Side-chain changes in an antibody Fv against a Bacillota acyltransferase

Target acyltransferase: MGVVSKIIDRVARRNPIEYARKLGVKVGNECRFTGNPGWGSEPWLIQIGNHVLLSSDIKFITHDAATFLFRDTEAYKNVFKFAPIVIQDNCFIGMRATILPGVEIGLNSIVAAGSVVTRSVPPGEVWGDCPKTRII

Starting Fv: VH: EVQLVQSGAEVKKPGESLKISCKGSGYDFTDYAIGWVRQMPGKGLEWMGMINIILSKIYYSEKFKVQVTISADKSISTAYLQWSSLKASDTAMYYCARLNIGQLLSADYWGQGTLVTVSS VL: DIVMTQTPLSLSVTPGQPASISCRSSQSLTFSSNFNYLHWYLQKPGQSPQLLIYEASNRFSGVPDRFSGSGSGTDFTLKISRVEAEDVGVYYCMQSLIIPLTFGQGTKVEIK

Co-folded model of the target and the binder:
Amino acid sequence: MGVVSKIIDRVARRNPIEYARKLGVKVGNECRFTGNPGWGSEPWLIQIGNHVLLSSDIKFITHDAATFLFRDTEAYKNVFKFAPIVIQDNCFIGMRATILPGVEIGLNSIVAAGSVVTRSVPPGEVWGDCPKTRII
Amino acid sequence: EVQLVQSGAEVKKPGESLKISCKGSGYDFTDYAIGWVRQMPGKGLEWMGMINIILSKIYYSEKFKVQVTISADKSISTAYLQWSSLKASDTAMYYCARLNIGQLLSADYWGQGTLVTVSS
Amino acid sequence: DIVMTQTPLSLSVTPGQPASISCRSSQSLTFSSNFNYLHWYLQKPGQSPQLLIYEASNRFSGVPDRFSGSGSGTDFTLKISRVEAEDVGVYYCMQSLIIPLTFGQGTKVEIK
């Protein structure tokens, strides 16, 4: 990648929502990204709804190498290492959160800062490694 | 108007190299991926791989991973499919297609195809 | 790999009559009940494939409304309400959830 191409990439990343859309992430209306999320290698598997706030240093993981260990057994013969991620409307994702493959974050949910989200979050819930934190 | 224009038909001998091209026009080349699809004579469609232009990331079907190289040159809006050593079994029609990343990788526009014939 | 199975593989239709093509996948192509990683193409004789239906049910620009797609999970259907002579060709479904992307075997549609 040449010097000019690197400068163009840097300018594009100043508008993180437009950059995400260029990568193929579906992003709804009225969203705010306070940084540039790590979209990974399969951004077309990521869907962001309306009125979603993504804080800084968010990481999305759309495939997981761990499933490789189980693919040779009959129970896991067709286990895929790729899975979509969906964040529904009116969600807040705290800084440095990591969202794993196949996770859906339901409507009106909050993910606490620093969380690793390993399972889908039901609508209206607060998810996190922080014990029993209620924001409202 | 969105167009994908491929390089012309090729007649080759086994062991020769070949690089075919797919030039996109009428859209921002970096907003889409380019996929390559093989159709052997009288057969169906077979996905070979794709390149995500903005990420410069290449995804191969395992079947084709060691047989071909996929690349692109953003400055001239062109994707490439390349063999280092052709085999007679490579005789086929090769299509490029624009993969619409925002529509879950639908292949919304296709090139006219490049017929590759490999024979003694 | 996700295996895509089309039925029938061949279809001979009287002009003006309906046609229906089934596509079944070895794994679900639906995520979050709203995202269907399934697309339909038509390859007319001597031509490149063309997109008909994307995301299971959305007609691509310029595609006549006699074409419709439906289904979810592992079962998807393409319907042509009244087959016309220009609809002759081979129809393919394709999944885009898991790399490698895979096509069905194709369904050849002919006019009687």

The site on the target runs from the end of a helix at Lys22 and Leu23, through the loop carrying Lys26, to Trp44 and Leu45, and on to a largely hydrophobic stretch around Phe82, Pro84 and Val86. The heavy chain covers Leu23 and Trp44, while the light chain covers the Pro84 side. Antibody residues are always labelled heavy or light, and all others belong to the target. Numbering is sequential along each chain. Every structure here is a computed model, and every statement about binding is a prediction drawn from such models, not a measurement.

The starting Fv is the first working design, and heavy Lys57His leaves it a weaker predicted binder. The lysine, in CDR-H2, rests against Ser41, whereas the histidine variant cannot be placed reliably. A rigid ring may fit this spot less easily than a flexible chain, and the lysine stays.

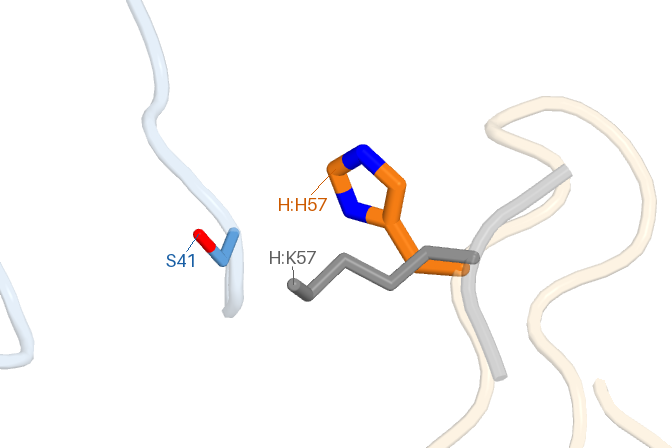
Heavy Lys57His is shown beside target Ser41, with the old side chain gray, the new one orange and the target residue blue. Only one of the repeated predictions is pictured each time, with dashes for its possible hydrogen bonds; the discussion ignores those that don't recur across predictions.

Heavy Leu105Ile + light Leu97Phe, when placed in the working design, shifts predicted binding sharply for the worse. Heavy Leu105 in CDR-H3 lies against Trp44, and light Leu97 in CDR-L3 against Pro84. Both replacements are hydrophobic, so altered shape is a plausible cause, but the new contacts are uncertain and neither mutation can be blamed alone. Both are dropped.

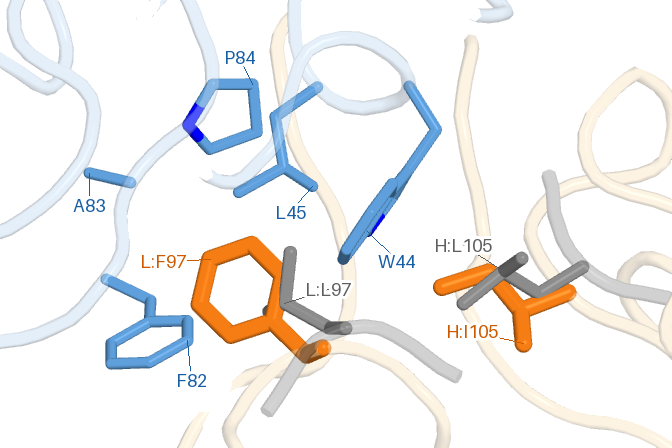
Heavy Leu105Ile + light Leu97Phe is shown with target Trp44, Leu45, Phe82 and Pro84.

The variant light Ser32Gln gives a large loss of predicted affinity and is discarded. This CDR-L1 serine touches Val86 and hydrogen-bonds to Gln88 and Glu104. No dependable model of the glutamine emerges, but it is probably too long to make the same bonds from the same backbone position.

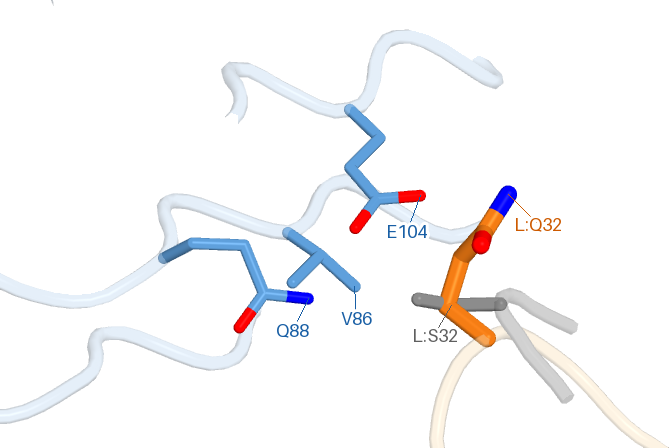
Light Ser32Gln is shown with target Val86, Gln88 and Glu104.

The next design models heavy Met50Tyr, which appears to impair binding. The methionine in CDR-H2 presses against Trp44, while the position of the tyrosine is unresolved. A pliable side chain may follow the indole surface better than a bulky ring can, and methionine is retained.

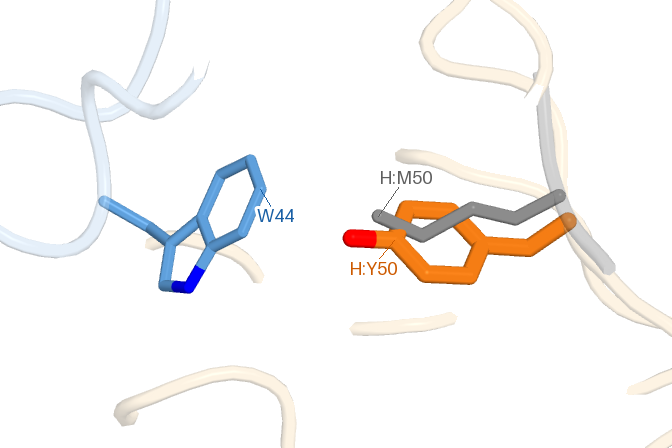
Heavy Met50Tyr is shown beside target Trp44.

Light Ile98Gln makes the antibody a stronger predicted binder. In CDR-L3, the isoleucine simply touches Phe82. Glutamine keeps that contact, reaches Lys81 and hydrogen-bonds to the Phe82 backbone. The gain probably reflects its amide finding a main-chain partner, which a loop can offer even at a hydrophobic residue. The mutation joins the working design.

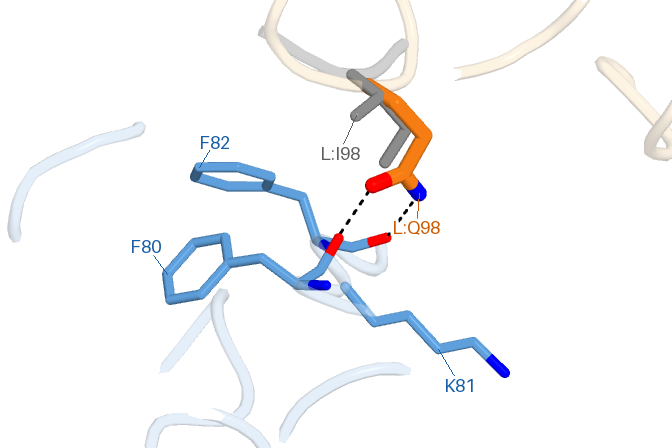
Light Ile98Gln is shown with target Phe80, Lys81 and Phe82.

Introduced into this new working design, heavy Leu105Ile + light Ser32Asn causes a strongly unfavorable shift in computed binding, and neither mutation is kept. The pair alters both a contact with Trp44 and the serine that bonds to Gln88 and Glu104, and the resulting arrangement is uncertain. Each position has already figured in a large loss, but heavy Leu105Ile has not been tested alone, so its share is unknown.

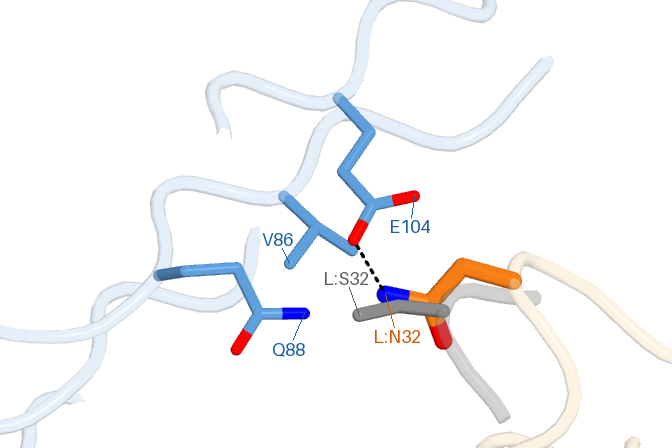
Light Ser32Asn is shown with target Val86, Gln88 and Glu104.

The variant light Phe31Ile + light Gln98Asp comes out about level in predicted affinity. The CDR-L1 phenylalanine spans Pro84, Ile85, Val86 and Gly102, whereas the smaller isoleucine meets Gln47 and Pro84. The aspartate preserves a hydrogen bond to the Phe82 backbone but gives up the packing that glutamine provides.

Other contacts rearrange as well. Heavy Tyr59 gains a hydrogen bond to Glu42 and a contact with Phe82, and light Tyr37 trades its Pro84 contact for a bond to the Trp44 backbone. Heavy Asp28 loses its salt bridge to Lys22, and light Phe35 leaves Val86. These gains and losses may offset one another, and the working design is unchanged.

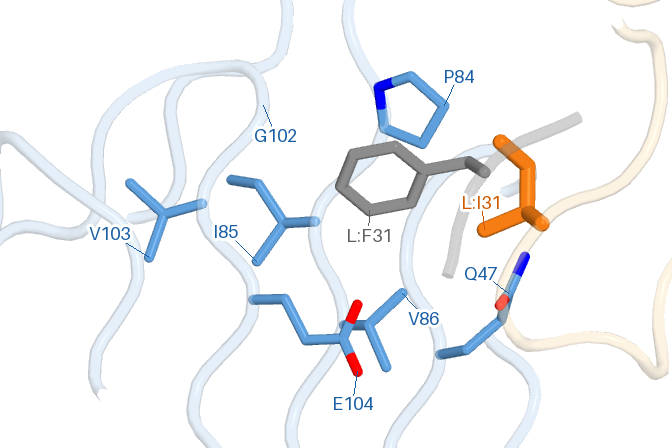
Light Phe31Ile is shown with target residues including Gln47, Pro84, Ile85, Val86 and Gly102.

Modeled next is heavy Leu104Ser, which appears to leave binding essentially unaffected. At this CDR-H3 position, packing against Lys26 gives way to a hydrogen bond with it, and lysine can support either through its carbon chain or its amino group. Light Gln27 also gains a contact with Phe80, while the salt bridge from heavy Asp28 to Lys22 is lost. The leucine remains.

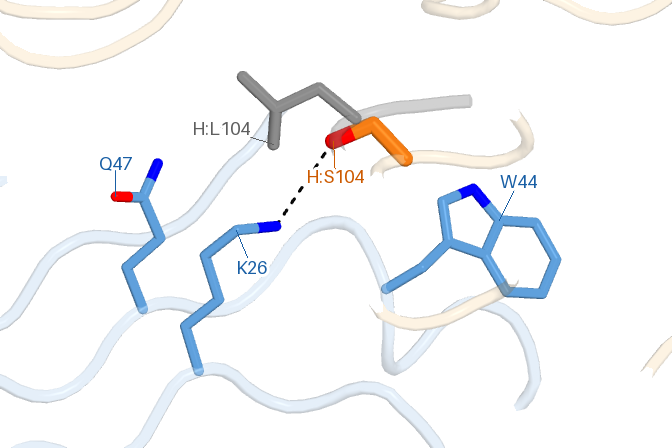
Heavy Leu104Ser is shown with target Lys26, Trp44 and Gln47.

Heavy Ile101Lys leaves the antibody a much stronger predicted binder. The isoleucine in CDR-H3 lies against Gly24 and Trp44. Lysine instead runs along Leu23 and Gly24 and hydrogen-bonds to the backbone of Lys22, while heavy Asn52 gains a bond to the backbone of Leu23. Carbonyl groups at the C-terminal end of a helix lack their usual partners, which may explain why a long, positively charged donor suits this spot. The mutation is carried forward.

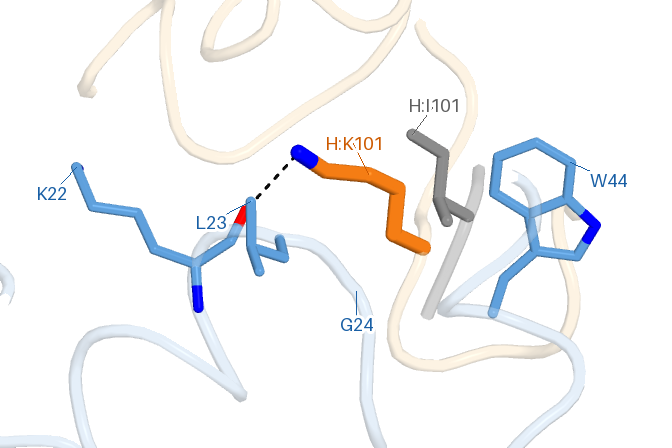
Heavy Ile101Lys is shown with target Lys22, Leu23, Gly24 and Trp44.

Light Tyr37Phe, placed in the updated working design, leaves predicted binding about where it was. This CDR-L1 ring still sits against Leu45 and Pro84, but without the hydroxyl it loses a hydrogen bond to Gln47. That bond seems to contribute little, and the mutation is not adopted here.

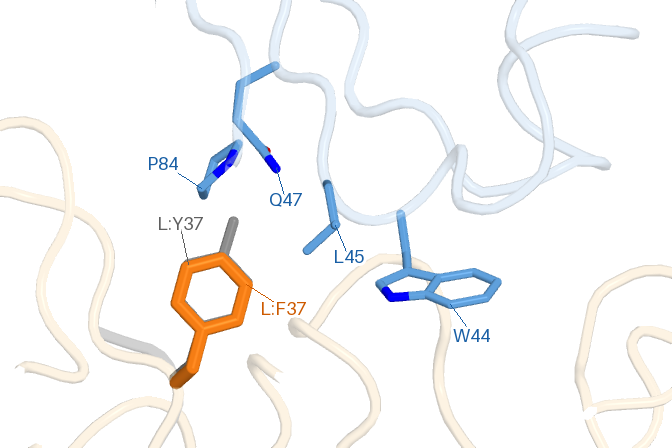
Light Tyr37Phe is shown with target Trp44, Leu45, Gln47 and Pro84.

The variant heavy Asn52Phe brings a loss of predicted affinity. In CDR-H2, the asparagine's bond to the Leu23 backbone is replaced by ring contact with Trp44. Light Ile99 and the backbone of light Ser96 also pick up interactions with that tryptophan. The added contact apparently fails to make up for the polar bond at the helix end, so asparagine stays.

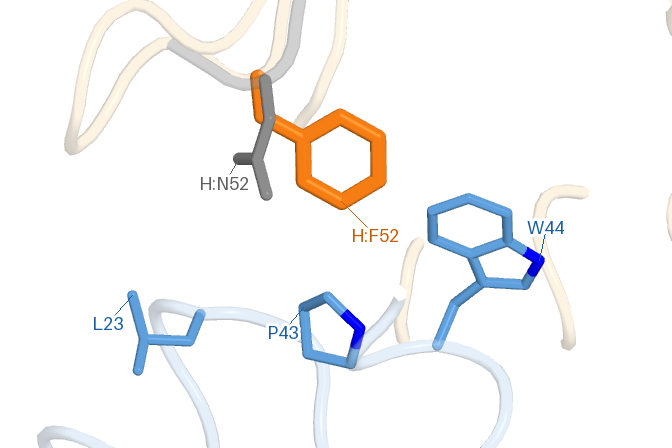
Heavy Asn52Phe is shown with target Leu23, Pro43 and Trp44.

Heavy Leu104Ser is modeled again, now alongside heavy Lys101, and once more appears to make little difference to binding. Here the leucine only grazes Trp44 and Gln47. The serine bonds to Lys26, but light Ser32 loses its bond to Gln88, perhaps cancelling any benefit. The mutation is set aside.

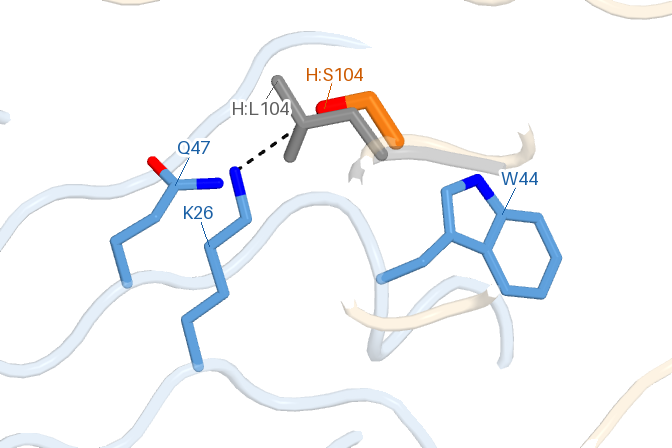
Heavy Leu104Ser is shown in this background with target Lys26, Trp44 and Gln47.

Heavy Gly102Gln + light Tyr37Phe makes the antibody a stronger predicted binder. The CDR-H3 glycine bonds to Lys26 through its own backbone, whereas glutamine reaches the backbone of Arg21 and Val25, around the same helix end. Light Phe37 again keeps the Leu45 and Pro84 contacts and gives up the Gln47 bond. Because light Tyr37Phe alone is neutral in this background, the glutamine is the likely source of the gain. Both mutations enter the working design.

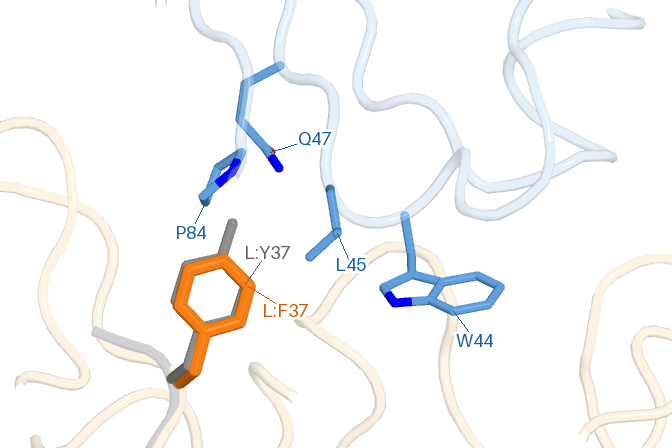
Light Tyr37Phe, one mutation of the pair, is shown with target Trp44, Leu45, Gln47 and Pro84.

Heavy Lys57Leu, when added to that design, leaves computed binding roughly unmoved. Leucine rests against Ser41 just as lysine does, which suggests that this position uses an aliphatic surface and does not need the charge. The lysine is kept.

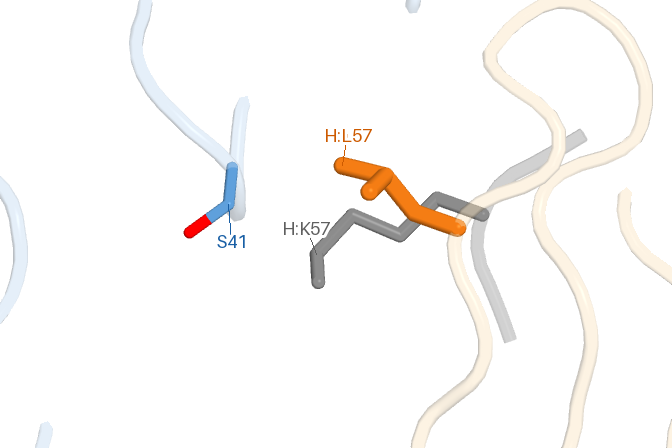
Heavy Lys57Leu is shown beside target Ser41.

The variant light Ser96Thr gives near parity in predicted affinity. Both side chains at this CDR-L3 position only brush Trp44, so the extra methyl group probably has little to act on. The serine remains.

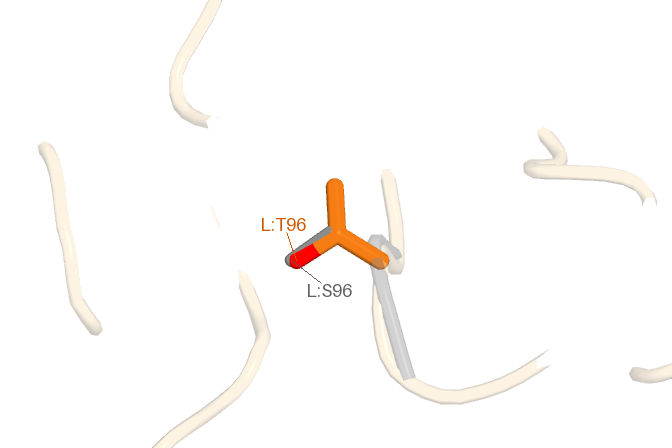
Light Ser96Thr is shown with no target residue near enough to be drawn.

The best design overall carries heavy Ile101Lys + heavy Gly102Gln + light Tyr37Phe + light Ile98Gln. It is predicted to bind far better than the starting Fv, and its interface is modeled with confidence.

Final Fv: VH: EVQLVQSGAEVKKPGESLKISCKGSGYDFTDYAIGWVRQMPGKGLEWMGMINIILSKIYYSEKFKVQVTISADKSISTAYLQWSSLKASDTAMYYCARLNKQQLLSADYWGQGTLVTVSS VL: DIVMTQTPLSLSVTPGQPASISCRSSQSLTFSSNFNFLHWYLQKPGQSPQLLIYEASNRFSGVPDRFSGSGSGTDFTLKISRVEAEDVGVYYCMQSLQIPLTFGQGTKVEIK

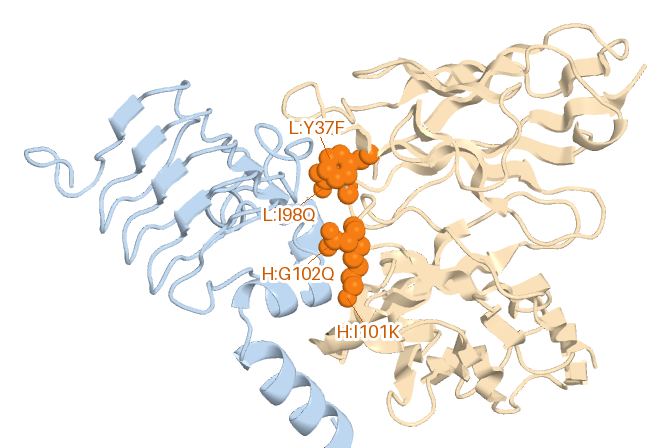
The final complex is shown with the target pale blue, the antibody pale orange and the side chains that differ from the start as orange spheres.

Against this target, the predictions favor long polar side chains that reach exposed backbone. Lysine at heavy 101, glutamine at heavy 102 and asparagine at heavy 52 engage the main chain from Arg21 to Val25, and glutamine at light 98 does the same at Lys81 and Phe82. These bonds flank a hydrophobic center, where heavy Met50, heavy Tyr59 and heavy Leu105 meet Trp44, and light Leu97 and the rings at light 31 and light 37 cover Pro84. Light 32 is best left as a small serine beside Gln88 and Glu104.

The predictions tolerate leucine at heavy 57, serine at heavy 104, threonine at light 96 and either tyrosine or phenylalanine at light 37. They argue against a longer side chain at light 32, against the rings tried at heavy 50, heavy 52 and heavy 57, and, less certainly because the mutations come only in pairs, against reshaping the leucines at heavy 105 and light 97.